Designing a minibinder against BolA

The binding site on this BolA protein from Saprolegniaceae poses a mixed chemical problem. Positively charged side chains, histidines and small hydrophobic patches lie across a helical surface and neighbouring strands, so a partner must cover nonpolar groups while satisfying the polar ones beside them. All structures and binding outcomes here come from computational prediction, and none has been measured experimentally.

Target sequence: MMLRRSGRVATLAAVRSFATTAEESMRASLLKALDATHVQVDDISGGCGSMYKIEVVSPAFEGKSRVAQHRLVNEVIKEEIGGMHGLTVKTWTPAQYKPAA

Starting binder, 81 residues: DEQKAQELFELLEKLEDYIDYEFSKLFKEYSGEKKEFLIKEFFEFMREITILKLKVLNGEDLEKIYKEFKKVLKEFLKFIQ

This is the structural model for those sequences.
């Protein structure tokens, strides 16, 4: 059976060309759970999955303290946090967020 | 209490930003093996801050966390001295 011939090459290209599965999963979860208008999840450890930078823009943050905003984020990604070495999170309301020029 | 938690979390965020700023300068100054060493040290400081931030968010003992915060700050100031 020849069903797996292309999978090896495609797998290598997918790893180098796209965000990791963990980045995509966390981004999707944050977008959905927080009704976010923008989420960026970056593995800053060179793809090793140990150091992440996360940016979240959400109307769910309006009227909340910094601690409350970060608790909302951490609750969504609670299972993933257990496997991380380090994590930087930045939170904004939509009114506060200005895209980089 | 919650007000103390918010104040400590903001201090941790300020230290995080300060570490990031100082290491960003060092990364521009050095290359090769020295830069690799600095990247490793940066990740270890960020790990320590991450742990303390999580402890605050999880409602752990704020006075103990504050003592640990002061220790990390002292270690960092010594490192960039």
């Amino acid at each position: 059976m020849m069903l797996r011939r292309s999978g090896r090459v495609a797998t290598l290209a997918a790893v180098r060309s796209f965000a990791t599965t963990a980045e995509e999963s966390m981004r999707a979860s944050l977008l959905k759970a927080l009704d976010a208008t923008h989420v960026q999840v970056d593995d800053i450890s060179g793809g090793c999955g140990s150091m992440y930078k996360i940016e979240v823009v959400s109307p769910a943050f309006e009227g909340k303290s910094r601690v409350a905003q970060h608790r909302l984020v951490n609750e969504v990604i609670k299972e993933e946090i257990g496997g991380m070495h380090g994590l930087t999170v930045k939170t904004w309301t939509p009114a506060q967020y200005k895209p980089a020029a | 209490d919650e007000q103390k938690a918010q104040e400590l979390f903001e201090l941790l965020e300020k230290l995080e930003d300060y570490i990031d700023y100082e290491f960003s300068k060092l990364f521009k100054e050095y290359s090769g093996e020295k830069k690799e060493f600095l990247i490793k040290e940066f990740f270890e400081f960020m790990r320590e801050i991450t742990i303390l931030k999580l402890k605050v968010l999880n409602g752990e003992d704020l006075e103990k966390i504050y003592k640990e915060f002061k220790k990390v700050l002292k270690e960092f100031l010594k490192f960039i001295q």

The binder meets the site with its first two helices. Each mutant alters the parent sequence, meaning the best binder so far.

F9W/K53I/L57F changes binder Phe9, which rests on target Arg66, Val67 and His70, Lys53, which grazes the Leu87 strand, and Leu57, which lies against Val67, His70 and Arg71. Predicted binding is greatly reduced, and no reliable complex emerges. Two larger rings may crowd the same target helix.

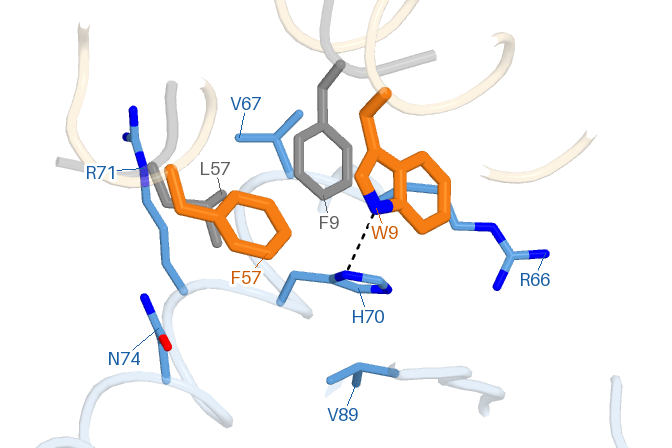
L57F and F9W near target Arg66, Val67, His70 and Arg71, with old side chains gray, new ones orange and target residues blue. Only one of the repeated predictions is pictured each time, with dashes for its possible hydrogen bonds; some don't hold up in repeat predictions, and the text doesn't count them.

K40P replaces a second-helix lysine that has no persistent target contact. Predicted binding is essentially unchanged, so the parent sequence stays. The proline makes no lasting contact either, and appears tolerated despite its tendency to disturb helices.

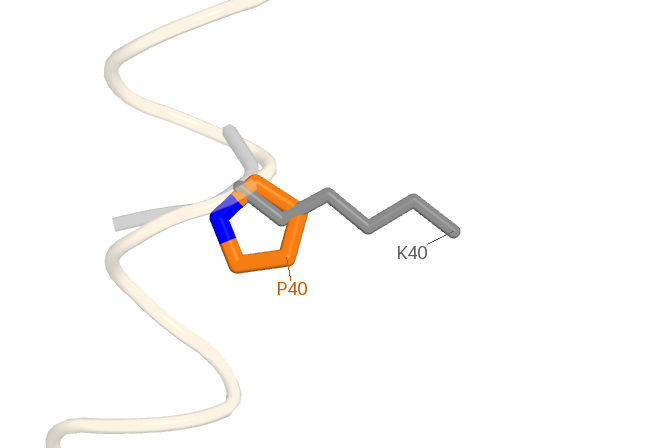
K40P, with no target residue close enough to draw.

In E44Q/T50E/L54W, binder Glu44 hydrogen-bonds to target His85, Thr50 sits on Gly86 and Leu87 and bonds to the latter's backbone, and Leu54 touches Ile81. Computed binding goes down sharply, leaving the placement uncertain. A charge against the strand or a bulky tryptophan could be responsible.

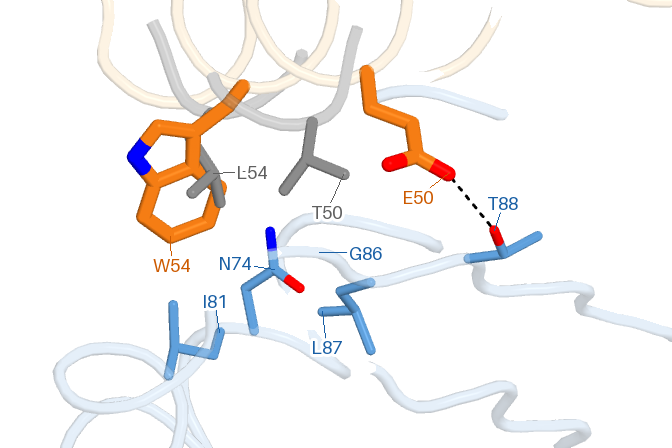
T50E and L54W near target Ile81, Gly86 and Leu87.

F9K/E13R/E44S alters binder Phe9 on the target helix, Glu44 at target His85, and Glu13, which forms a salt bridge with Arg66 and a hydrogen bond with His70. The mutant underperforms badly in silico and has no dependable binding mode. Repulsion is plausible, since two positive side chains would face target Arg66.

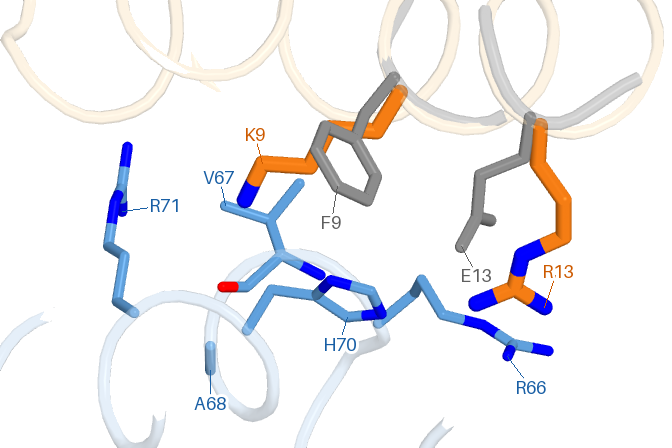
F9K and E13R, laid onto the earlier design's pose, near target Arg66, Val67 and His70.

A5R lengthens a binder alanine that just brushes target Val67. Predicted affinity stays about level, and the mutation is not kept. The arginine sits near the like-charged target Arg71, while binder Glu2 loses its salt bridge to Arg71 and Thr50 its packing on Leu87. Neither contact therefore seems essential.

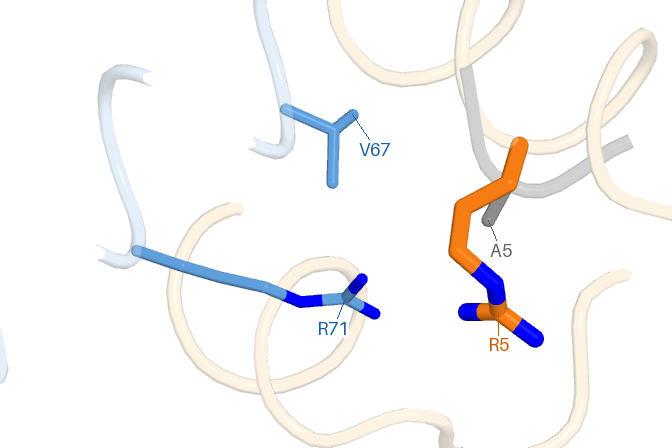
A5R beside target Val67 and Arg71.

D1N/K14R/F43S changes two binder residues without steady contacts, along with Phe43, which leans on target Ser45 and Met51. Predicted binding is improved, and this becomes the parent sequence. Binder Ser43 now hydrogen-bonds to target His85, including through backbone, although Thr50 stops packing on Leu87. Asn1 and Arg14 remain unengaged, making the serine the likeliest contributor, though it is not tested alone.

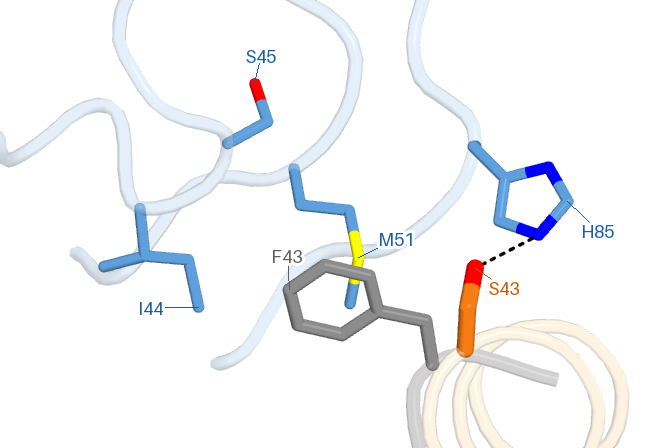
F43S near target Ser45, Met51 and His85.

D17L/S43T/T50N replaces binder Asp17, salt-bridged to target Lys90, Ser43, bonded to His85, and Thr50, bonded to the Leu87 backbone. Predicted affinity decreases steeply, with no trustworthy complex. Leucine cannot pair with a lysine's charge, and the other replacements may misalign hydrogen bonds.

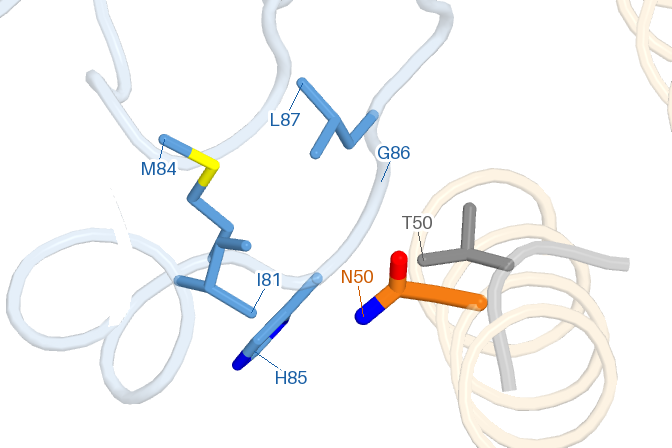
T50N near target His85, Gly86 and Leu87.

E13Q/E16I/D17N acts on binder Glu13 and Asp17, which pair with target Arg66 and Lys90, and on Glu16, which hydrogen-bonds to Thr88. This is expected to reduce affinity severely, and the binder finds no convincing position. Amides preserve size but not charge, so lost attraction is a reasonable explanation, though the isoleucine also gives up hydrogen bonding.

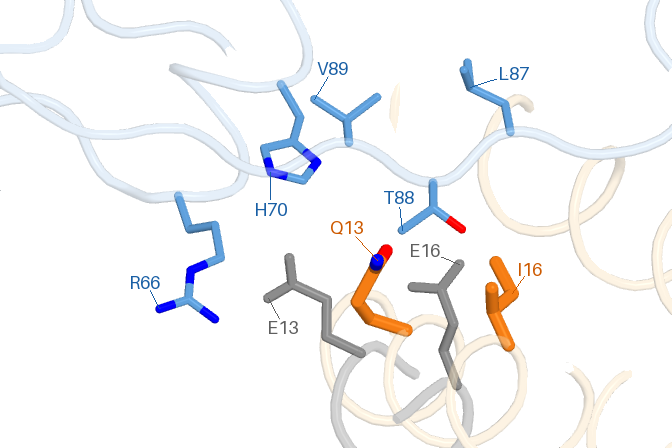
E13Q and E16I near target Arg66, His70 and Thr88.

E44Q alone neutralizes a binder glutamate that now only skims target His85. Computed binding hardly moves, and the parent sequence stands. Glutamine makes the same marginal contact, suggesting that this charge matters little.

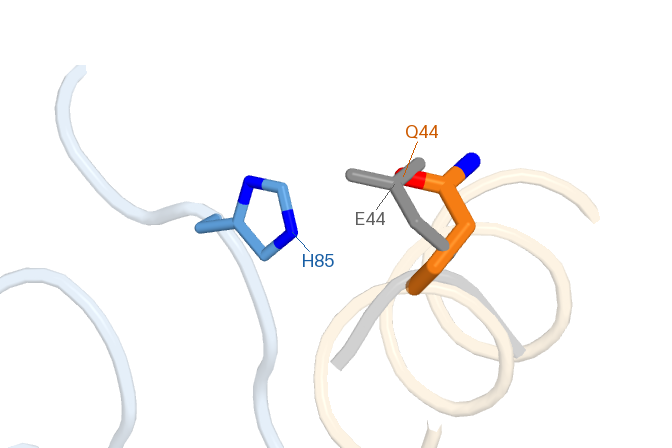
E44Q beside target His85.

E2F/Q6L/E44Q repeats that mutation and also changes binder Glu2, paired with target Arg71, and Gln6, which hydrogen-bonds to the backbone of Arg66 and Val67. Predicted binding is heavily reduced, and the complex becomes uncertain. Since E44Q alone is neutral, suspicion falls on the two hydrophobic replacements. Leucine's side chain, in particular, cannot satisfy a backbone group.

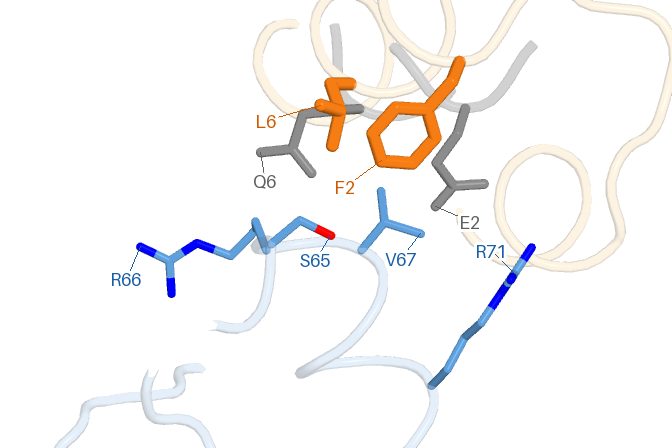
Q6L and E2F near target Ser65, Arg66, Val67 and Arg71.

E2P/Q3E/S43F alters binder Glu2 at target Arg71, the noncontacting Gln3, and Ser43 at target His85. Computed binding goes down a long way. Pro2 and Glu3 hold no steady contacts, and Phe43 returns to target Ser45 and Met51 at the expense of the His85 bonds. That fits a preference for serine, although the lost salt bridge may contribute.

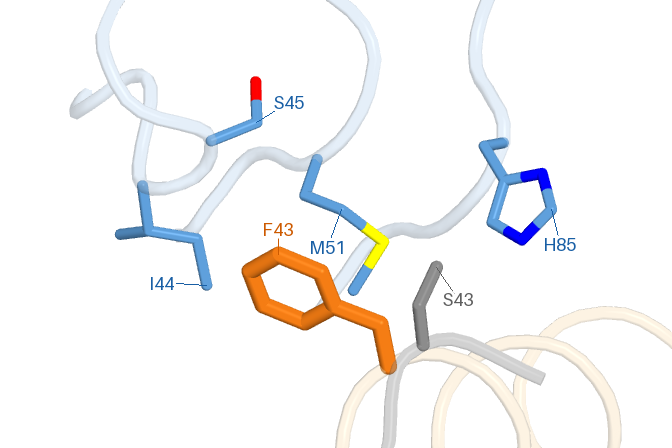
S43F near target Ser45, Met51 and His85.

R47F swaps a binder arginine lying against target His85 for an aromatic ring. Predicted affinity decreases. Phenylalanine still touches His85, so the contacts do not explain the loss.

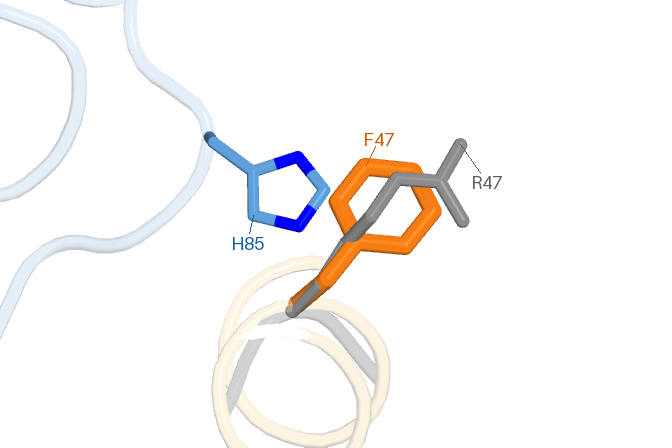
R47F beside target His85.

Q6E adds a charge to binder Gln6, which rests on target Arg66 and Val67 and bonds to their backbone. The mutant outperforms the parent sequence in silico and replaces it. Glu6 keeps the backbone bonds and adds a hydrogen bond to target Ser65. A carboxylate probably suits this spot because the first turn of a helix exposes backbone NH groups and a partial positive charge.

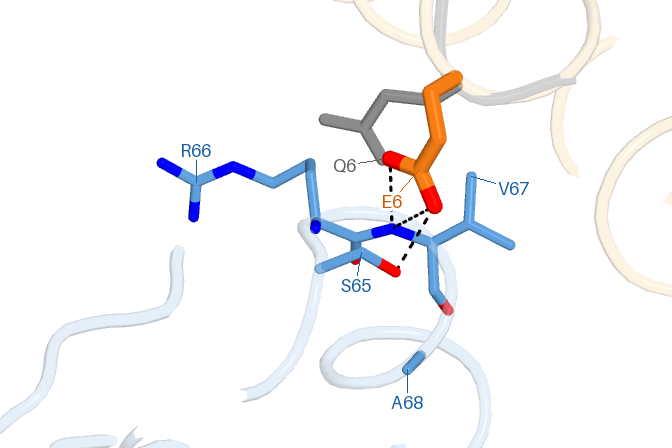
Q6E near target Ser65, Arg66 and Val67.

E13K/D17K/L54F reverses the binder charges facing target Arg66 and Lys90 and enlarges Leu54, which touches Ile81. Predicted binding is much reduced. Lys13 only grazes target Arg66 and His70, Lys17 has no stable partner, and Phe54 reaches both Ile81 and Leu87. The broken salt bridges likely outweigh any benefit from extra packing.

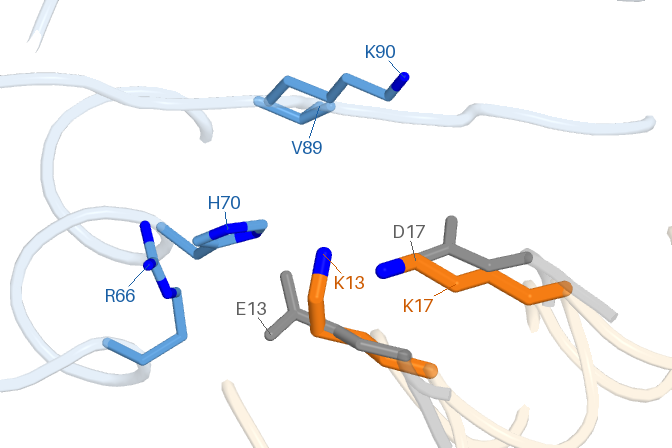
E13K and D17K near target Arg66, His70 and Lys90.

R47Q/T50I/L57F changes binder Arg47 at target His85, Thr50 at Gly86 and Leu87, and Leu57 against the Val67 helix. The mutant is expected to reduce affinity drastically and yields no credible arrangement. Isoleucine lacks threonine's hydroxyl and phenylalanine may be too large, but their effects cannot be separated from that of R47Q.

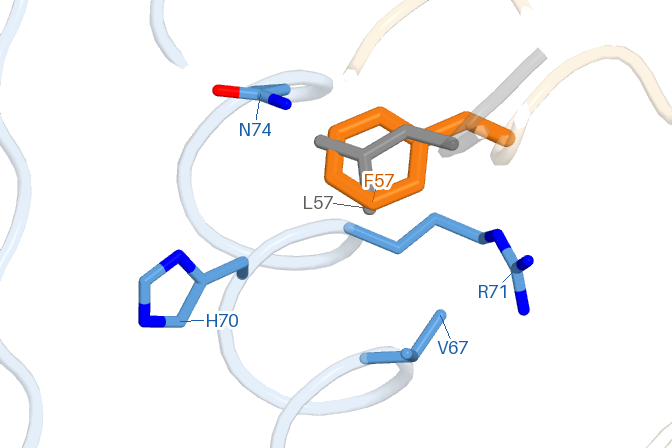
L57F near target Val67, His70 and Arg71.

F9M/S43N/R47K replaces binder Phe9, spanning target Arg66, Val67 and His70, together with Ser43 and Arg47, both at His85. It underperforms by a wide margin in silico. Met9 no longer reaches target His70, Asn43 merely brushes Met51, and Lys47 scarcely meets His85. Even conservative replacements seem to loosen the fit around both histidines.

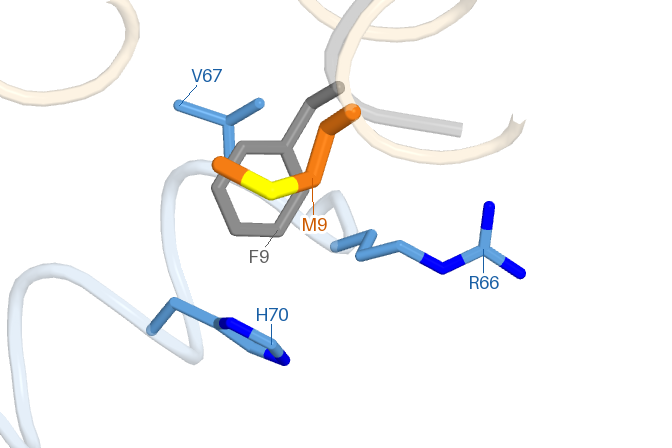
F9M near target Arg66, Val67 and His70.

The best design carries D1N/Q6E/K14R/F43S. Its predicted binding is greatly improved over the start, and its interface is modelled with confidence.

Final sequence: NEQKAEELFELLERLEDYIDYEFSKLFKEYSGEKKEFLIKEFSEFMREITILKLKVLNGEDLEKIYKEFKKVLKEFLKFIQ

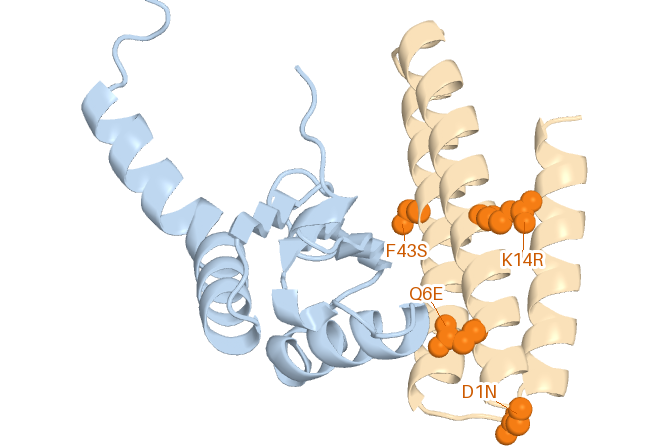
The final complex, with the target pale blue, the binder pale orange and side chains that differ from the start as orange spheres.

The predictions favor an acidic first helix on the binder: Glu6 at target Ser65 and the adjoining backbone, Glu13 at Arg66 and His70, Glu16 at Thr88, and Asp17 at Lys90. They also favor moderately sized hydrophobic groups, with binder Phe9 and Leu57 around target Val67 and His70, Leu54 on Ile81, and Met46 on Met51. Along target His85 to Leu87, the preferred binder residues are small hydroxyl-bearing Ser43 and Thr50, with Arg47 against the histidine and Lys53 bonding to the Leu87 backbone.

Binder positions 5, 40 and 44 tolerate the single changes tried. The predictions argue against positive charges facing target Arg66 or Lys90, larger rings at binder positions 9, 54 and 57, and hydrophobic replacements for hydrogen-bonding residues. Only the preferences for Glu6 over glutamine and Arg47 over phenylalanine rest on single mutations, and the others are inferred from combined mutants and modelled contacts.